Changing a minibinder against a Nosematidae trafficking protein particle complex subunit

The target is a trafficking protein particle complex subunit from Nosematidae, or possibly one domain of it: MISYFFILNSSGSMIFSYQKSPKFDTNSLLVLCSSLHSLKYLISEISKPTHKDKFYFESQTISMYTTLTGISFIFVGNENTNQIFKKIYGDFCNFVMLDPFYILGMPINCEKFRPEQYF

The starting binder is: PSLADKFRALKNTLKEVLKDSADELSLIVAKAMIKELKKHLDVKDPAVRKEIKSIIKVLQDFVDNN

Predicted starting complex, target first:
Amino acid sequence: MISYFFILNSSGSMIFSYQKSPKFDTNSLLVLCSSLHSLKYLISEISKPTHKDKFYFESQTISMYTTLTGISFIFVGNENTNQIFKKIYGDFCNFVMLDPFYILGMPINCEKFRPEQYF
Amino acid sequence: PSLADKFRALKNTLKEVLKDSADELSLIVAKAMIKELKKHLDVKDPAVRKEIKSIIKVLQDFVDNN
């Protein structure tokens, strides 16, 4: 099951969050997610010759998908997230990115975008 | 700032955020970071390697105490 899901913009700022059981310090979560984003970028500086747009934290508990536009989708839970990500990314494109009033990288405020339906 | 300086800054951030946190997410993230960082212990720059080892120690101490 997916316990946590976050979307970060290209700067590492949180633009969407979901917690199955919300019982924590929100500021610590924001800093932890930003730290995970920073770690991914710092590791890419070690492997500079690799010109890939994707980094994967492959563990049984965290999956992180980064798009060509730098938007990162983070799943925390004991699930294979690949199929769930494809559905969520489709919804993100259809309901968020195709909204003519949405500016990429801003917080998501869209009632039709409900990624938790796939958890 | 150097790459080693950037890793040191990340270490200091992690020390601060993990100081009083023992929730489920912090443990999951710490374990994932340790696993990922261990893949890069063969980095050429010894200053970067030192900071990576130091971050692993901070994270491992957190995991061991929680």

Every structure and binding outcome described here comes from computational prediction, and none is measured.

1. The first candidate gives the binder isoleucine in place of Leu14, phenylalanine in place of His40 and alanine in place of Val43. Leu14 only grazes the target's Ser35, while His40 rests on the target's Ile43 and Val43 on its Ile46. The candidate is predicted to bind more weakly, so the starting binder remains the working design. Phe40 reaches both target isoleucines, but Ile14 and Ala43 make no steady contact. Shortening the side chain at 43 may remove useful nonpolar packing, though the three effects cannot be separated.

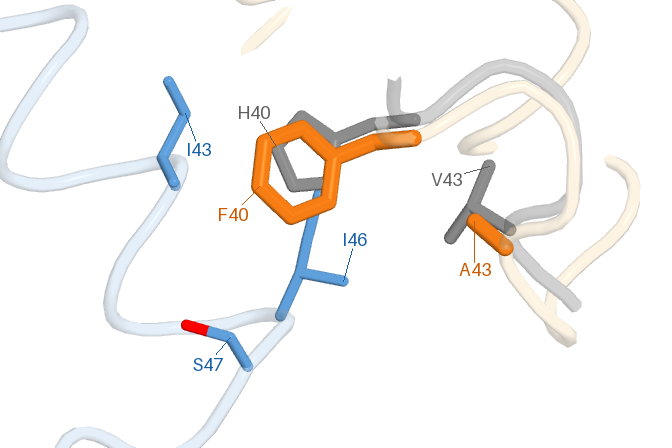
Phenylalanine in place of His40 and alanine in place of Val43 beside the target's Ile43, Ile46 and Ser47, with old side chains gray, new ones orange and target residues blue. In every panel, a dashed line is a polar contact in that particular model; the discussion ignores those that don't recur across predictions.

2. Next comes aspartate in place of Glu24, a residue of the binder's second helix that just brushes the target's Tyr4. The change is predicted to be tolerated, without a gain, and is not kept. Asp24 forms a hydrogen bond to that tyrosine, which may be worth little because water can satisfy both groups too.

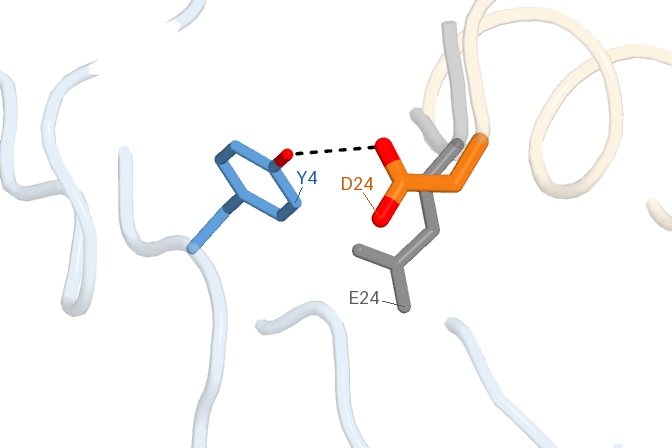
Aspartate in place of Glu24, with the target's Tyr4.

3. Three changes fall in the binder's second helix: leucine in place of Ile28, leucine in place of Ala32 and valine in place of Leu37. Ile28 lies against the target's strand residues Ile62 and Val76, Ala32 against its Ile62, and Leu37 against its Leu39. Together they are predicted to be severely damaging and are dropped. No reliable binding pose emerges, so there are no new contacts to read. All the replacements are nonpolar, which suggests that shape matters here as well as hydrophobicity.

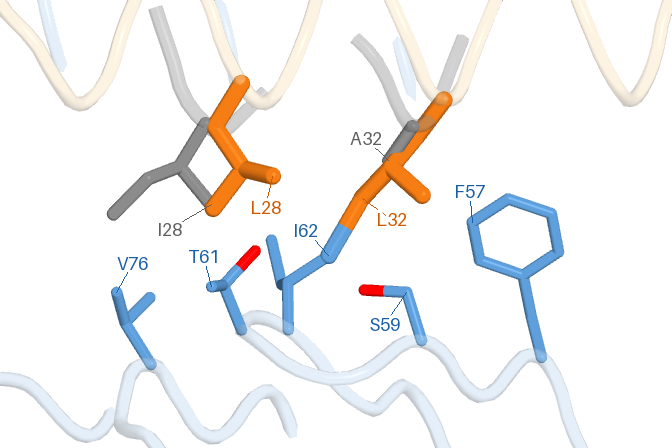
Leucine in place of Ile28 and of Ala32, near the target's Phe57, Ile62 and Val76.

4. This candidate has isoleucine in place of Met33, which sits on the target's helical residues Ser35, Leu36 and Leu39. Predicted binding is about the same, and the methionine stays. Ile33 keeps both leucines but loses the serine, and the binder's Leu25 slips off the target's Phe6. Covering the leucines is probably the main job of this position.

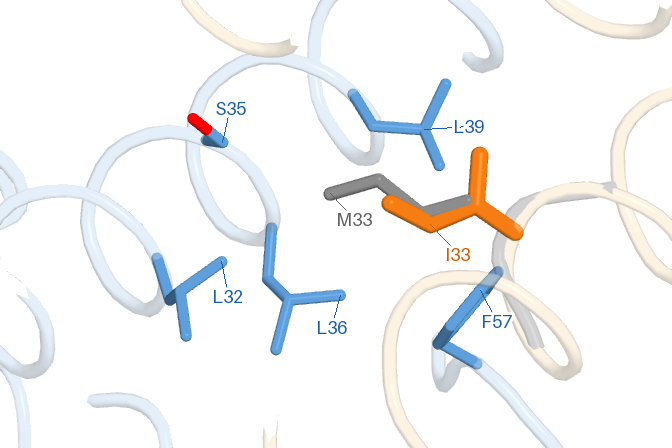
Isoleucine in place of Met33, with the target's Ser35, Leu36 and Leu39.

5. Here the binder gets aspartate in place of Val43, the loop residue that leans on the target's Ile46. This is predicted to weaken binding greatly and is discarded. Asp43 scarcely reaches the isoleucine. A carboxylate is a poor partner for a hydrocarbon side chain, so lost nonpolar packing is a likely cause, and it may also have contributed with the earlier alanine.

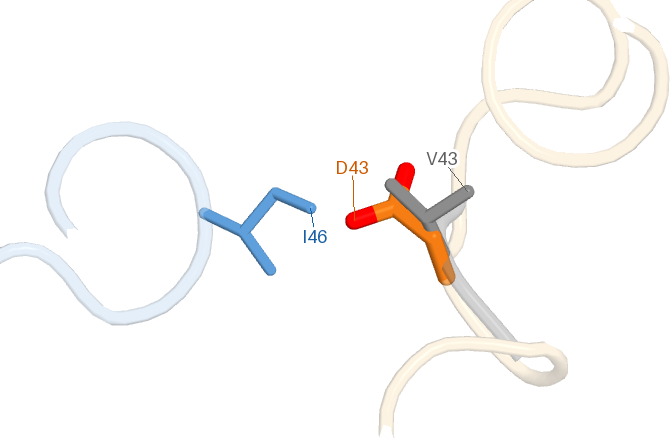
Aspartate in place of Val43, beside the target's Ile46.

6. The next candidate combines tryptophan in place of Glu24, arginine in place of Lys35 and lysine in place of Glu36. Glu24 and Lys35 make only glancing contact with the target's Tyr4 and Glu58, respectively, whereas Glu36 lies against its Ile43 and Phe57. The result is predicted to bind far more weakly, and none of it is kept. Trp24 meets the target's Tyr4 and Gln60, Arg35 hydrogen bonds to the backbone of its Tyr56, and Lys36 forms a salt bridge with its Asp53. However, the binder's Val29 and Ala32 leave the target's Ile62, and Ile28 leaves its Val76. The new interactions seem a poor trade for that strand packing.

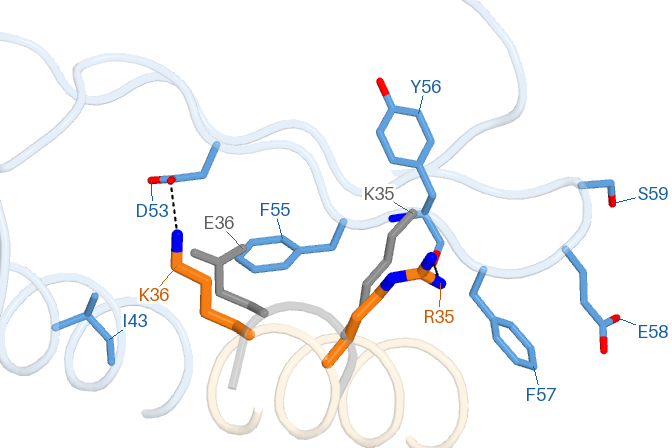
Lysine in place of Glu36 and arginine in place of Lys35, with the target's Ile43, Asp53, Phe55, Tyr56 and Phe57.

7. In the loop before the binder's second helix, methionine goes in place of Asp23, which touches the target's Phe24. The change is predicted to be neutral and is not carried forward. Met23 keeps the phenylalanine and adds the target's Ser28. Apparently this loop position accepts either a charged or a nonpolar side chain.

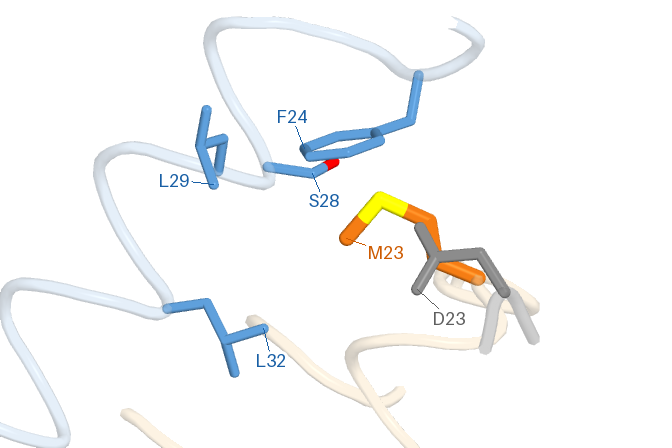
Methionine in place of Asp23, near the target's Phe24 and Ser28.

8. Now the binder takes glutamine in place of Leu10, aspartate in place of Ser26 and valine in place of Ala32. Leu10 nestles among the target's Ser35, Leu39 and Leu42, Ser26 skims its Leu32, and Ala32 meets its Ile62. The set is predicted to be very damaging and is dropped. The complex has no dependable pose. Polar groups facing leucines could be responsible, as could crowding at position 32, which is also enlarged in candidate 3. Neither idea is tested alone.

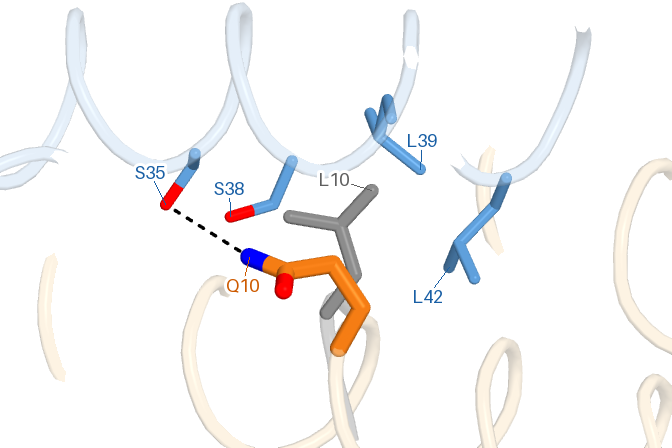
Glutamine in place of Leu10, among the target's Ser35, Ser38, Leu39 and Leu42.

9. The only change here is tyrosine in place of His40, the binder's ring against the target's Ile43. It is predicted to be tolerated but no better, so histidine stays. Tyr40 extends to the target's Ile46, while the binder's Leu25 loses the target's Phe6. A larger ring evidently fits, which hints that Phe40 is not the main problem in candidate 1.

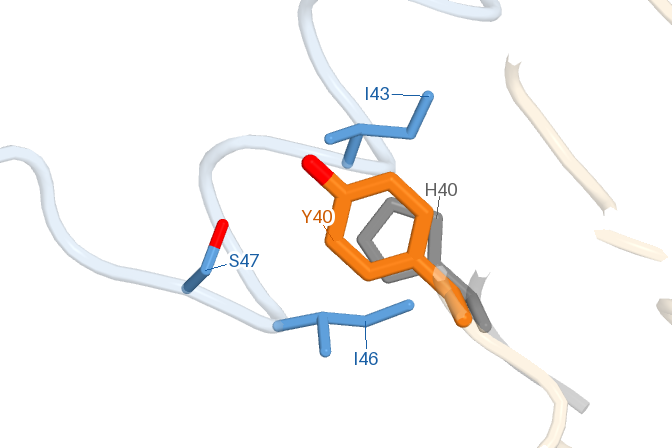
Tyrosine in place of His40, with the target's Ile43, Ile46 and Ser47.

10. This candidate puts valine in place of Leu25, which reaches from the binder's second helix to the target's strand residues Tyr4, Phe6 and Val76. The change is predicted to weaken binding and is not kept. Val25 holds on to the target's Tyr4 and finds its Leu29, but gives up Phe6 and Val76. The neighboring binder residue Asp23 also loses the target's Phe24. The shorter side chain probably underfills this hydrophobic pocket.

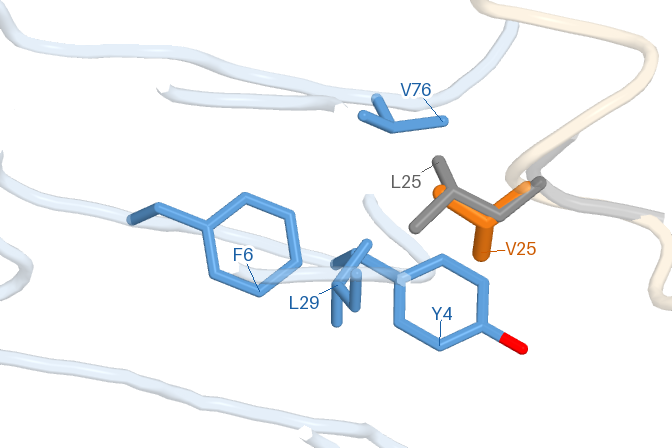
Valine in place of Leu25, with the target's Tyr4, Phe6, Leu29 and Val76.

11. In the binder's first helix, isoleucine goes in place of Lys6, whose side chain lies along the target's Leu42. This candidate is predicted to bind more weakly, so the lysine remains. Ile6 touches the target's Tyr41, Leu42 and Glu45, but the binder's Phe7 loses the target's Ile46, and Leu10 exchanges the target's Leu39 and Leu42 for its Ser38. The helix seems to shift off its nonpolar partners. Removing a positive charge near the target's Glu45 may also cost something.

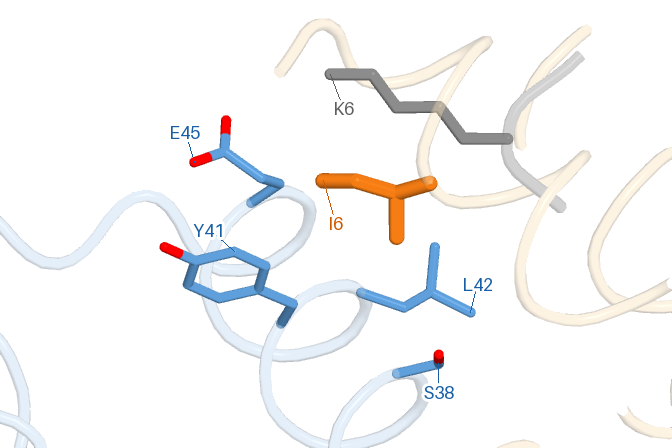
Isoleucine in place of Lys6, with the target's Tyr41, Leu42 and Glu45.

12. The binder now carries aspartate in place of Lys6, serine in place of Phe7 and phenylalanine in place of His40. Lys6 contacts the target's Leu42, Phe7 its Leu42 and Ile46, and His40 its Ile43. The combination is predicted to weaken binding sharply and is set aside. Phe40 spreads over the target's Ile43, Ile46 and Ser47, but Asp6 sits near the like charge of its Glu45, and Ser7 hardly reaches its Leu42. Repulsion and the loss of the ring at 7 are both plausible causes.

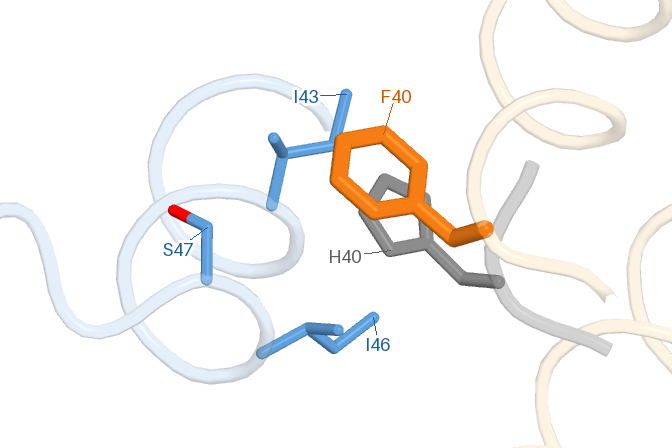
Phenylalanine in place of His40, with the target's Ile43, Ile46 and Ser47.

13. Next is phenylalanine in place of Leu25, the binder residue set against the target's Tyr4, Phe6 and Val76. It is predicted to be advantageous, and this candidate becomes the working design. Phe25 lets go of Val76 but keeps the target's Tyr4 and Phe6 and adds its Phe24, Leu29 and Leu32. Taken with the valine result, this suggests a roomy pocket that a large nonpolar ring fills better.

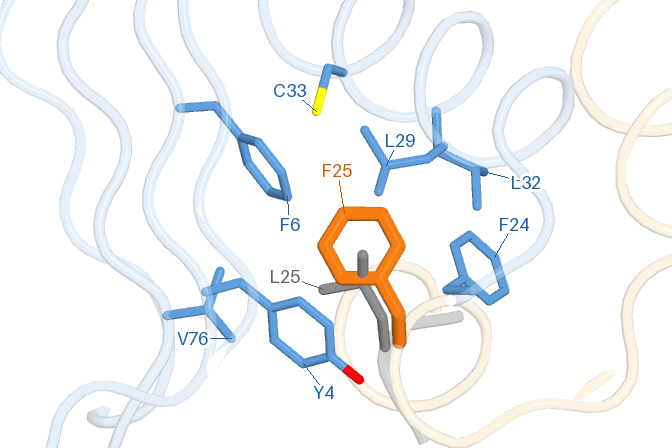
Phenylalanine in place of Leu25, among the target's Tyr4, Phe6, Phe24, Leu29 and Leu32.

14. On top of Phe25 come arginine in place of Lys6, serine in place of Ala22 and tyrosine in place of Phe62. In the working design, Lys6 lies on the target's Leu42 and forms a salt bridge with its Glu45, while the other two have no lasting target contact. Predicted binding is essentially unchanged, and the set is not adopted. Arg6 keeps the leucine without the salt bridge, and Ser22 and Tyr62 still make no steady contact. That ion pair therefore looks dispensable.

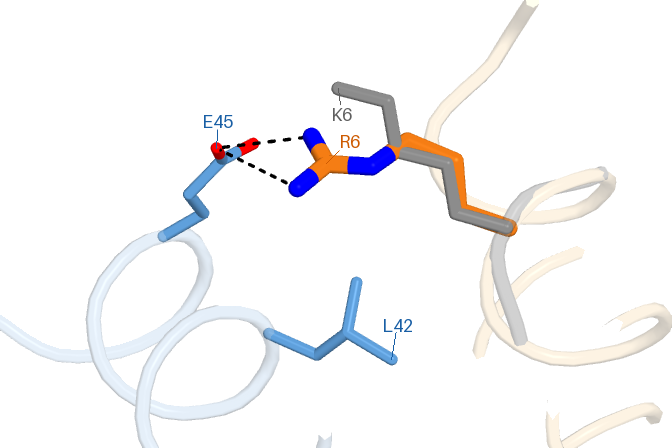
Arginine in place of Lys6, with the target's Leu42 and Glu45.

15. This candidate has arginine in place of Lys6, tryptophan in place of Phe7 and serine in place of Ala22. Lys6 engages the target's Leu42 and Glu45, Phe7 covers its Leu42 and Ile46, and Ala22 has no steady partner. The trio is predicted to strengthen binding, and all three changes join Phe25 in the working design. Trp7 spans the target's Leu39, Leu42 and Ile43, the binder's His40 picks up the target's Ile46, and Val29 regains the target's Ile62. Arg6 and Ser22 bring no gain in candidate 14, so the broader ring at 7 is the likeliest contributor, although it is not tested alone.

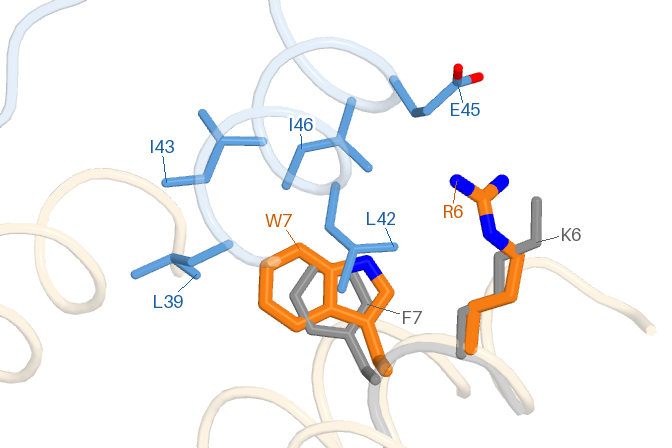
Tryptophan in place of Phe7 and arginine in place of Lys6, with the target's Leu39, Leu42, Ile43, Glu45 and Ile46.

16. Here the binder gets tyrosine in place of Leu10, tyrosine in place of Phe25 and glutamine in place of Glu36. Leu10 sits on the target's Ser35, Leu39 and Leu42, Phe25 among its Tyr4, Phe6, Leu29, Leu32 and Cys33, and Glu36 on its Ile43 and Phe57. The candidate is predicted to bind much more weakly, and the working design stands. Tyr10 keeps the leucine's partners and hydrogen bonds to the backbone of the target's Ser35, while Gln36 retains only the target's Phe57. Tyr25 hydrogen bonds to the target's Ser3 but leaves its Tyr4, Phe6, Leu32 and Cys33. The hydroxyl may pull the ring out of place, though the other changes could share the blame.

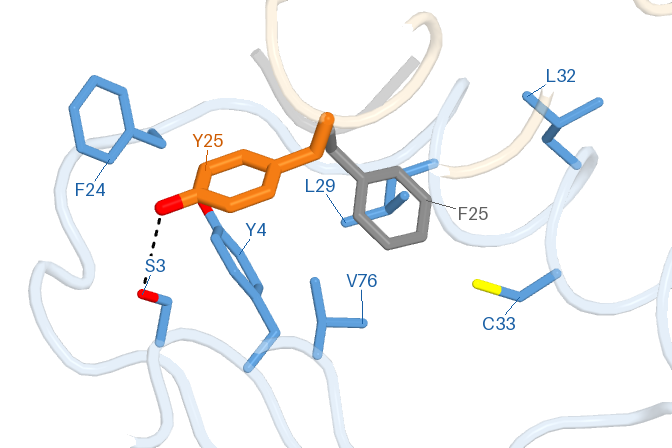
Tyrosine in place of Phe25, with the target's Ser3, Tyr4, Leu29, Leu32, Cys33 and Val76.

The best design overall is candidate 15, with Arg6, Trp7, Ser22 and Phe25. It has a confidently modelled interface and is predicted to bind far more tightly than the starting binder.

Its sequence is: PSLADRWRALKNTLKEVLKDSSDEFSLIVAKAMIKELKKHLDVKDPAVRKEIKSIIKVLQDFVDNN

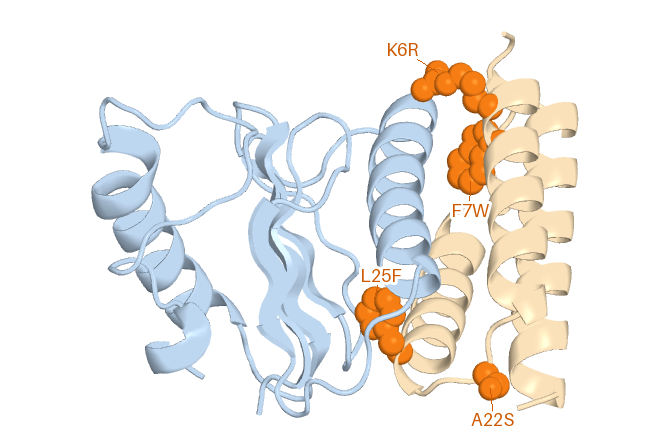
The whole final complex, with the target pale blue, the binder pale orange and the side chains that differ from the start as orange spheres.

Against this target, the predictions favor well-fitted nonpolar packing. Binder position 25 does best with phenylalanine, in the pocket lined by the target's Tyr4, Phe6, Leu29 and Leu32. The target's Leu39, Leu42 and Ile43 appear to suit tryptophan at binder position 7, with leucine alongside at 10. The binder's Ile28, Val29 and small Ala32 cover the target's Ile62 and Val76, methionine or isoleucine at 33 covers its Leu36 and Leu39, and valine at 43 covers its Ile46. Position 6 suits a long, positive side chain, while 23, 24 and 40 allow some variety.

The predictions argue against a smaller side chain at 25, an acid at 43 and isoleucine at 6. With less certainty, since these come only in combinations, they also disfavor an acid near the target's Glu45, serine at 7, polar groups at 10 or 25 and extra bulk at 32. New hydrogen bonds and salt bridges bring no predicted benefit here when they arrive at the expense of hydrophobic packing.